Side-chain changes in a minibinder against CysQ

The target is a 3'(2'),5'-bisphosphate nucleotidase CysQ family protein from Hyphomicrobiales.

Target sequence: MQSDLEELRRVMEDAALAAGRAIMTIRGGGADVHYKPDSSPVTEADEEAERLILAALLTHFPGIPVVAEEAVAAGLVPDISGGLFFLVDPLDGTKEFVAGRSEFTVNIALVENGVPITGIVYAPALSSGFTAVDGRAEGFTVDGGAIVERRPIGCRSRGSALTAVAS

Starting binder sequence: DDFVRDYEIELSKDQRLYVRATKKDGKLYIDVKSNKKITNIAEEFQVKMAALKKVLLSEPELFKKNIPIELSYSN

Modelled complex:
Amino acid sequence: MQSDLEELRRVMEDAALAAGRAIMTIRGGGADVHYKPDSSPVTEADEEAERLILAALLTHFPGIPVVAEEAVAAGLVPDISGGLFFLVDPLDGTKEFVAGRSEFTVNIALVENGVPITGIVYAPALSSGFTAVDGRAEGFTVDGGAIVERRPIGCRSRGSALTAVAS
Amino acid sequence: DDFVRDYEIELSKDQRLYVRATKKDGKLYIDVKSNKKITNIAEEFQVKMAALKKVLLSEPELFKKNIPIELSYSN
Repeated sequence: MQSDLEELRRVMEDAALAAGRAIMTIRGGGADVHYKPDSSPVTEADEEAERLILAALLTHFPGIPVVAEEAVAAGLVPDISGGLFFLVDPLDGTKEFVAGRSEFTVNIALVENGVPITGIVYAPALSSGFTAVDGRAEGFTVDGGAIVERRPIGCRSRGSALTAVAS
Repeated sequence: DDFVRDYEIELSKDQRLYVRATKKDGKLYIDVKSNKKITNIAEEFQVKMAALKKVLLSEPELFKKNIPIELSYSN
């Protein structure tokens, strides 16, 4: 249903924006760095962003399991045998974040039967991101904590029209 | 103001994407090739998202300028 896809997009956008605000607040206050077994860094920004995203997804989609990077590292692996679940990477690019750079993102995807069918990538330090929902991709710009501009991203395939952009 | 820039993405241990970002005549073209054949919609989605993310992170000012973006991929 279109109303379900609109709710999905709205919830993912709102969750990513909330996570991004938390990440940027923690960046400004100085983040403590910890290391996972694979030597990758993790900070309180990762943990708080994950908490915010999980809370939003559980509130709006309580029947859909969420596979989240930090929860999985802590041994909290939900049952995904039903084939529909969210994948959450609350701060992709923690090395860049720790280094004071801007190249980090909040990533949320919905996977159906092994296929990621929707997603959002938001770069809070760059005030930009994009969504892909039901085959339609859009770029967006953030100002004042809100999406203020959107634009379709065209998909130019061999011999096909740009209908995927409009959908 | 026109340019061509090439990027390489290690998507997994055995899959690499080769991304060419071409800015020409006020439009940004993102052309993606994979070293492995893209055979299903999940791979297509992953490839598109990875390419868009790489260009966003590498060329943030172009993303902010609200110029038209066209993405294509080939096997």

Every structure and outcome here reflects a computed view of the interface, and none comes from a laboratory measurement.

What does K48I do in the binder's first helix? Predicted affinity increases. Lysine only grazes target C155, whereas isoleucine rests against it, probably a better match for that largely nonpolar side chain. Binder Y73 also gains a backbone hydrogen bond to target R156 and contact with R156 and S157, while binder S72 leaves R156. This variant becomes the reference.

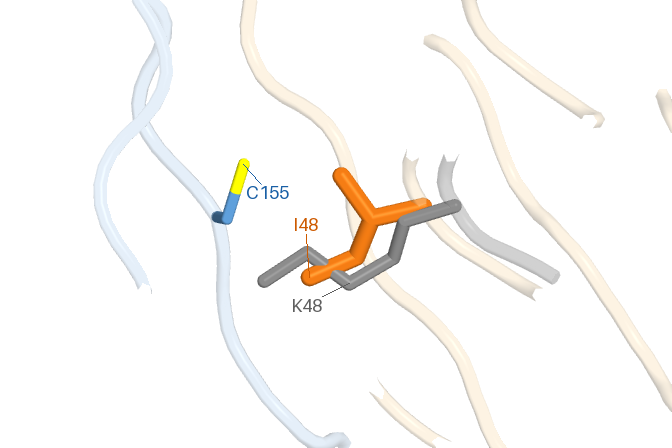
K48I beside target C155, with the old side chain gray, the new one orange and target residues blue. Only one of the repeated predictions is pictured each time, with dashes for its possible hydrogen bonds; the description keeps to bonds found in a majority of the models.

How does M49F/E70Y/L71I, spanning the first helix and fourth strand, compare? Predicted binding is about the same. F49 keeps methionine's contacts with target G119 and F130 and adds I120, V121 and A132. Y70 leans on target G154, and I71 preserves the backbone pairing. Losses elsewhere, including binder D31's salt bridge to target R158, may offset the added packing. The reference stays.

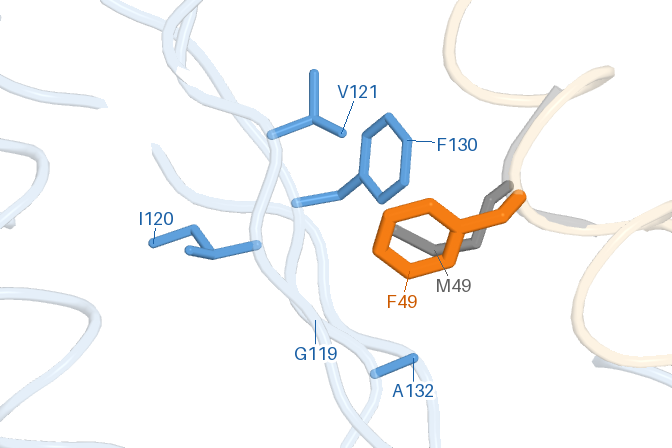
M49F with target G119, I120, V121, F130 and A132.

What follows from I69F in the fourth strand? It is predicted to impair binding. Phenylalanine still meets target R151 and I153, but the backbone hydrogen bond to G154 disappears, suggesting that the ring pushes the strands apart. I69 is kept.

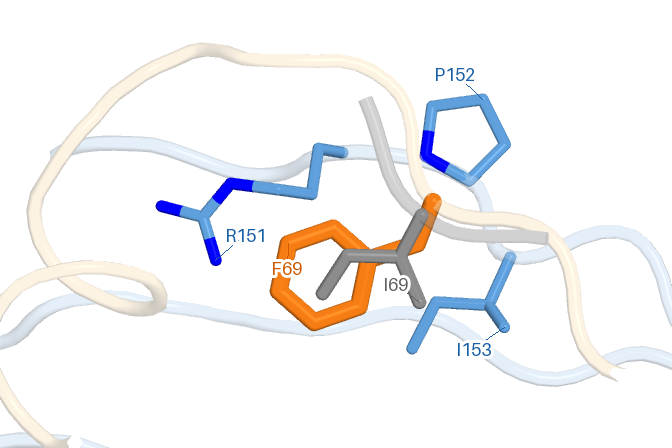
I69F near target R151, P152 and I153.

Does N66S, in the loop before that strand, matter? Predicted affinity is essentially unchanged. Serine, like asparagine, touches target E149 and hydrogen-bonds to it, so either polar residue seems adequate. The reference keeps N66.

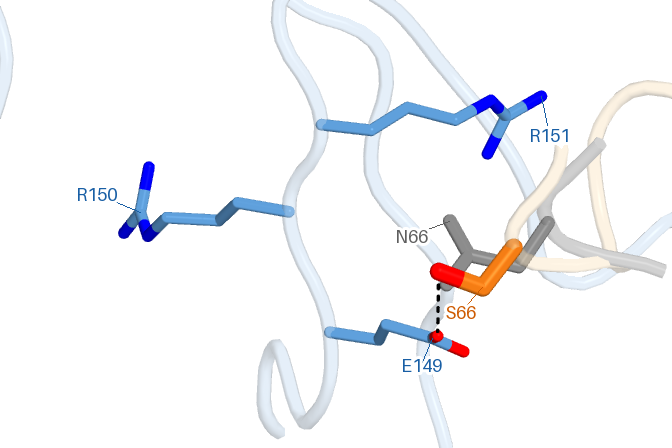
N66S alongside target E149, R150 and R151.

What is the effect of F45H/L56I/S72D? Predicted affinity decreases, and the variant is dropped. In the first helix, F45 covers target P116, T118 and A132, while histidine reaches only P116, and I56 trades target F130 for G129. On the strand, D72 forms a salt bridge with target R156. Lost hydrophobic packing may outweigh that new pairing, though no substitution is isolated.

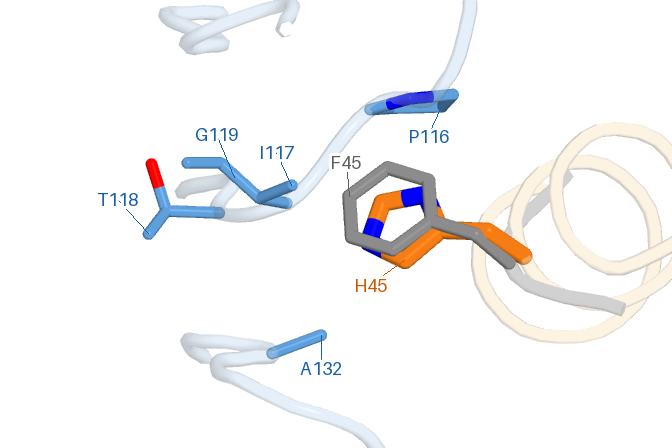
F45H facing target P116, T118 and A132.

How does D31H/L52E/E70D fare? It brings a predicted loss and is set aside. H31, in the third strand, gives up the salt bridge to target R158. In the first helix, E52 retains target F130 but loses I153, while D70 makes only faint contact. A charge on leucine's nonpolar patch is a plausible cost, but the effects cannot be separated.

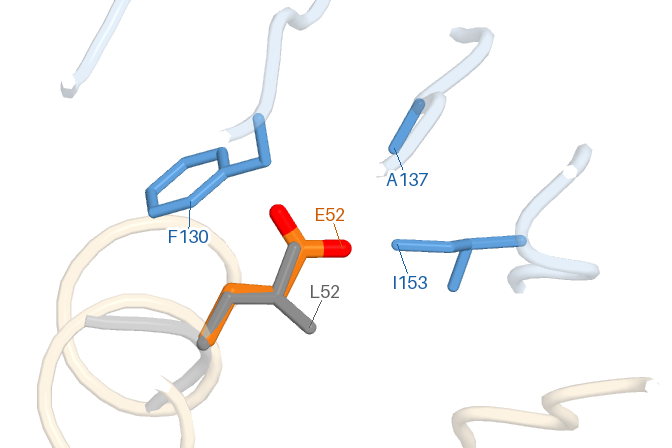
L52E with target F130, A137 and I153.

What happens with I69Y? Predicted affinity decreases sharply. Isoleucine lies against target R151 and I153 and pairs its backbone with G154, but with tyrosine the binder cannot be placed reliably. Together with I69F, this suggests that the strand site accommodates aromatic rings poorly. I69 stays.

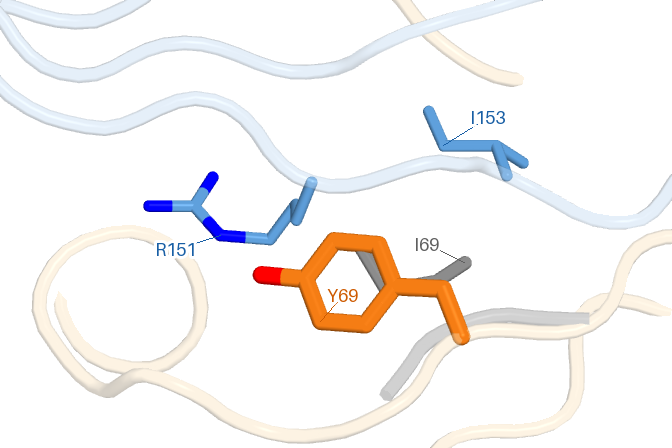
I69Y next to target R151 and I153.

What does I41A/L62A/L71I do? It is predicted to improve binding. A41, in the first helix, loosens contact with target V115, and A62, in the second, loses a glancing contact with target R151. Like leucine, I71 touches target C155 and makes backbone hydrogen bonds to G154 and R156. Elsewhere, binder F63 gains target F130, and binder E70 and S72 settle against R156, while binder D31, I48 and N66 lose interactions. The interface may be resettling, but no single substitution earns the credit. All three join K48I in the reference.

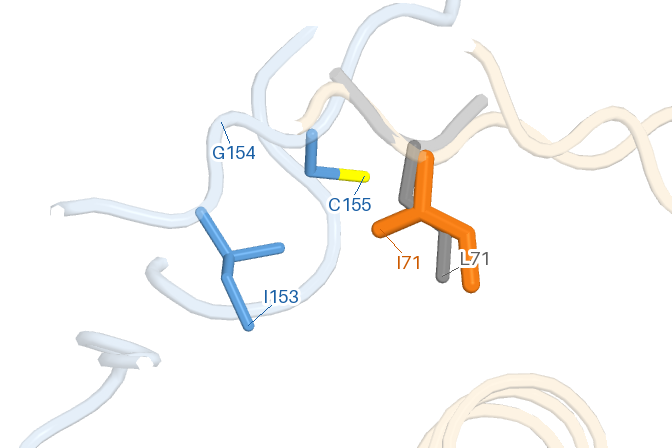
L71I along target I153, G154 and C155.

How does the first helix respond to K53I? There is a large predicted loss. Lysine forms a salt bridge with target D92 while lying against V121 and F130. Isoleucine cannot supply the charge, which may explain why no dependable arrangement emerges. K53 is retained.

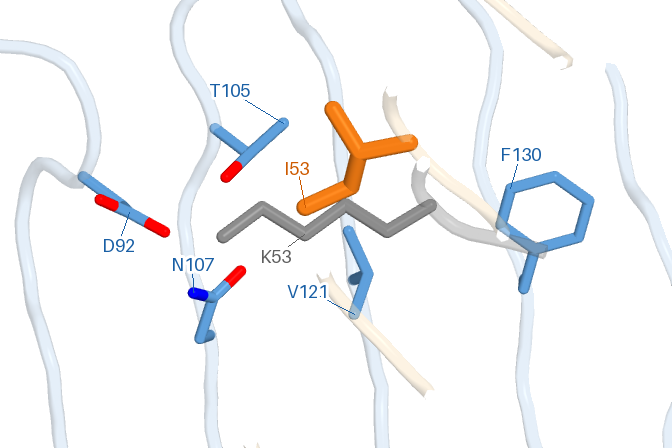
K53I among target D92, V121 and F130.

What about K53F? Predicted affinity falls steeply, and the binder's placement is again uncertain. A ring might in principle suit target V121 and F130, but it offers D92 no charged partner. Nonpolar bulk apparently cannot replace this lysine, and the reference stands.

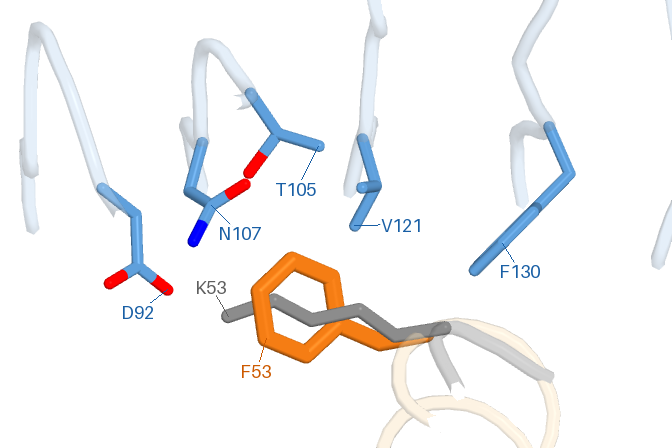
K53F with target D92, V121 and F130.

What comes of F45Y/K53W/I67D? It is predicted to impair binding severely and is discarded. It adds a hydroxyl at F45's packing site, removes the salt bridge to target D92 and puts a charge in the loop near target R151. The new contacts cannot be established. Losing K53 could suffice, given the single substitutions there, but the others may contribute.

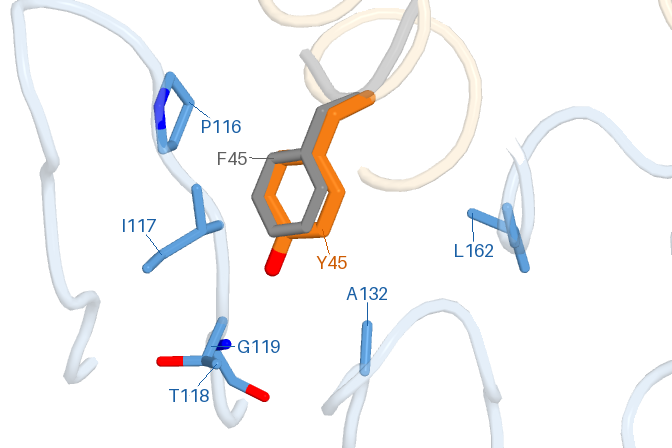
F45Y laid onto the earlier design's pose, near target P116, I117, T118 and A132.

Does N40S, in the loop before the first helix, make a difference? It gives a predicted gain. Neither asparagine nor serine holds a consistent contact with the target, so the contacts do not explain this result. N40S is carried into the reference.

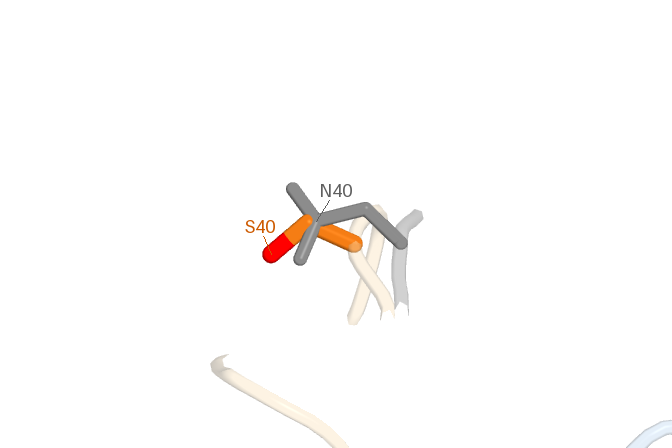
N40S, with no target residue close enough to be drawn.

How does Y29F in the third strand compare? Predicted affinity holds about level. Tyrosine has no lasting target contact and phenylalanine only brushes target R156, so the hydroxyl seems to matter little. The reference keeps Y29.

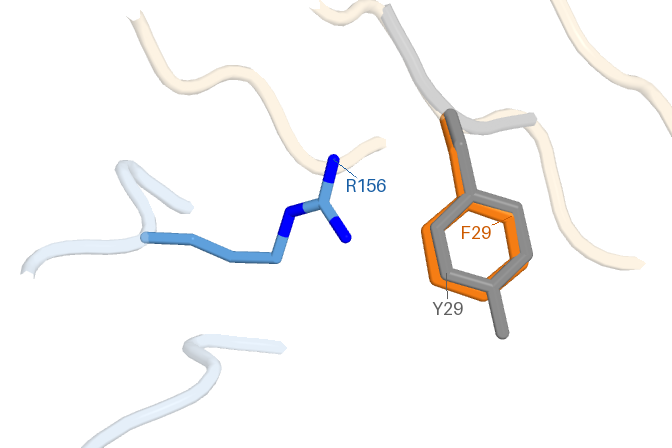
Y29F near target R156.

What results from E44L/F45V/S72D? Predicted affinity decreases greatly. The binder shifts on the target, and in its first helix L44 meets target G135 where glutamate met A161. V45 keeps target P116 but loses T118 and A132, and D72 exchanges contact with target R156 for a salt bridge to R158. As in the F45H variant, a new charge pair seems unable to repay lost packing, although the causes are entangled. The variant is not kept.

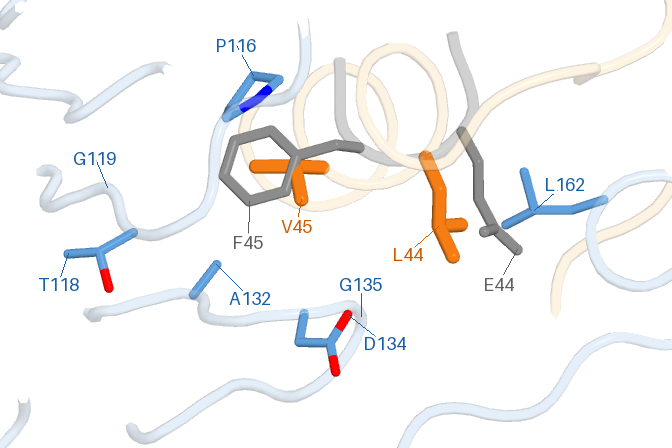
F45V and E44L with target P116, T118, A132 and G135.

What does F45M/M49K/K64S change? It causes a large predicted loss, leaving the reference as it is. M45 reaches only target P116. K49 loses target G119 and A132 and brings a charge beside nonpolar V121 and F130. In the second helix, S64 loses a backbone hydrogen bond to target R151, as does neighboring binder K65. Any of these could contribute.

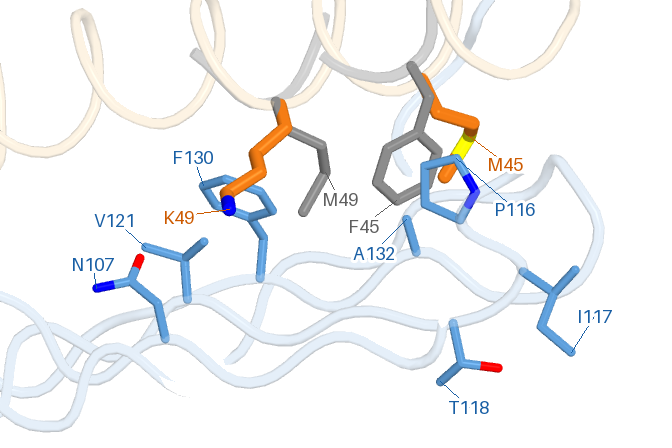
F45M and M49K with target P116, T118, V121, F130 and A132.

What does E70D do alone in the fourth strand? Predicted binding stays much the same. The shorter aspartate touches target R156 without glutamate's salt bridge, suggesting that the bridge adds little. It also hints that E70D is not the main cost in D31H/L52E/E70D, though that variant has a different background. E70 remains.

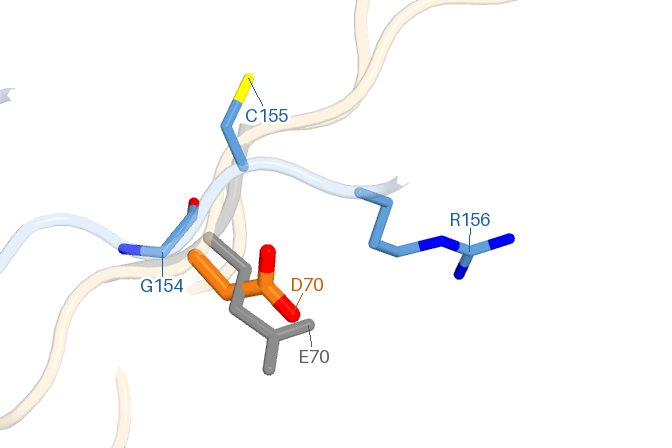
E70D beside target G154, C155 and R156.

The best design overall is N40S/I41A/K48I/L62A/L71I, with a large predicted gain over the start and a confidently modelled interface.

Final binder sequence: DDFVRDYEIELSKDQRLYVRATKKDGKLYIDVKSNKKITSAAEEFQVIMAALKKVLLSEPEAFKKNIPIEISYSN

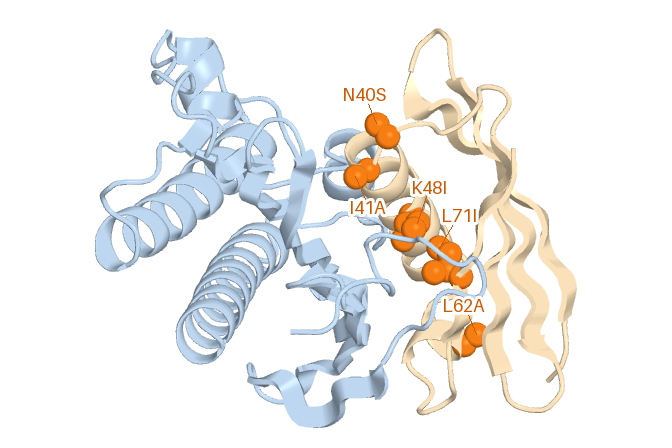
The whole final complex, with the target pale blue, the binder pale orange and side chains that differ from the start as orange spheres.

Against this target, the predictions favor a helix with a hydrophobic face and a well-placed positive charge. Binder F45 covers target P116, T118 and A132; binder M49, L52 and L56 gather around target F130; and binder K53 pairs with target D92. Isoleucine is preferred to lysine at binder position 48. Alongside the helix, they favor a strand whose backbone pairs with target G154 and R156, with isoleucine at binder position 69 and isoleucine or leucine at 71. Binder positions 29, 66 and 70 tolerate conservative substitutions, while serine at 40 and the combination I41A/L62A/L71I are favored for less clear reasons.

The predictions argue against hydrophobic replacements for binder K53 and aromatic rings at 69. With less certainty, because the evidence comes from combined substitutions, they also discourage replacing F45, placing charges at 49 or 52, and giving up helix packing for a salt bridge at 72.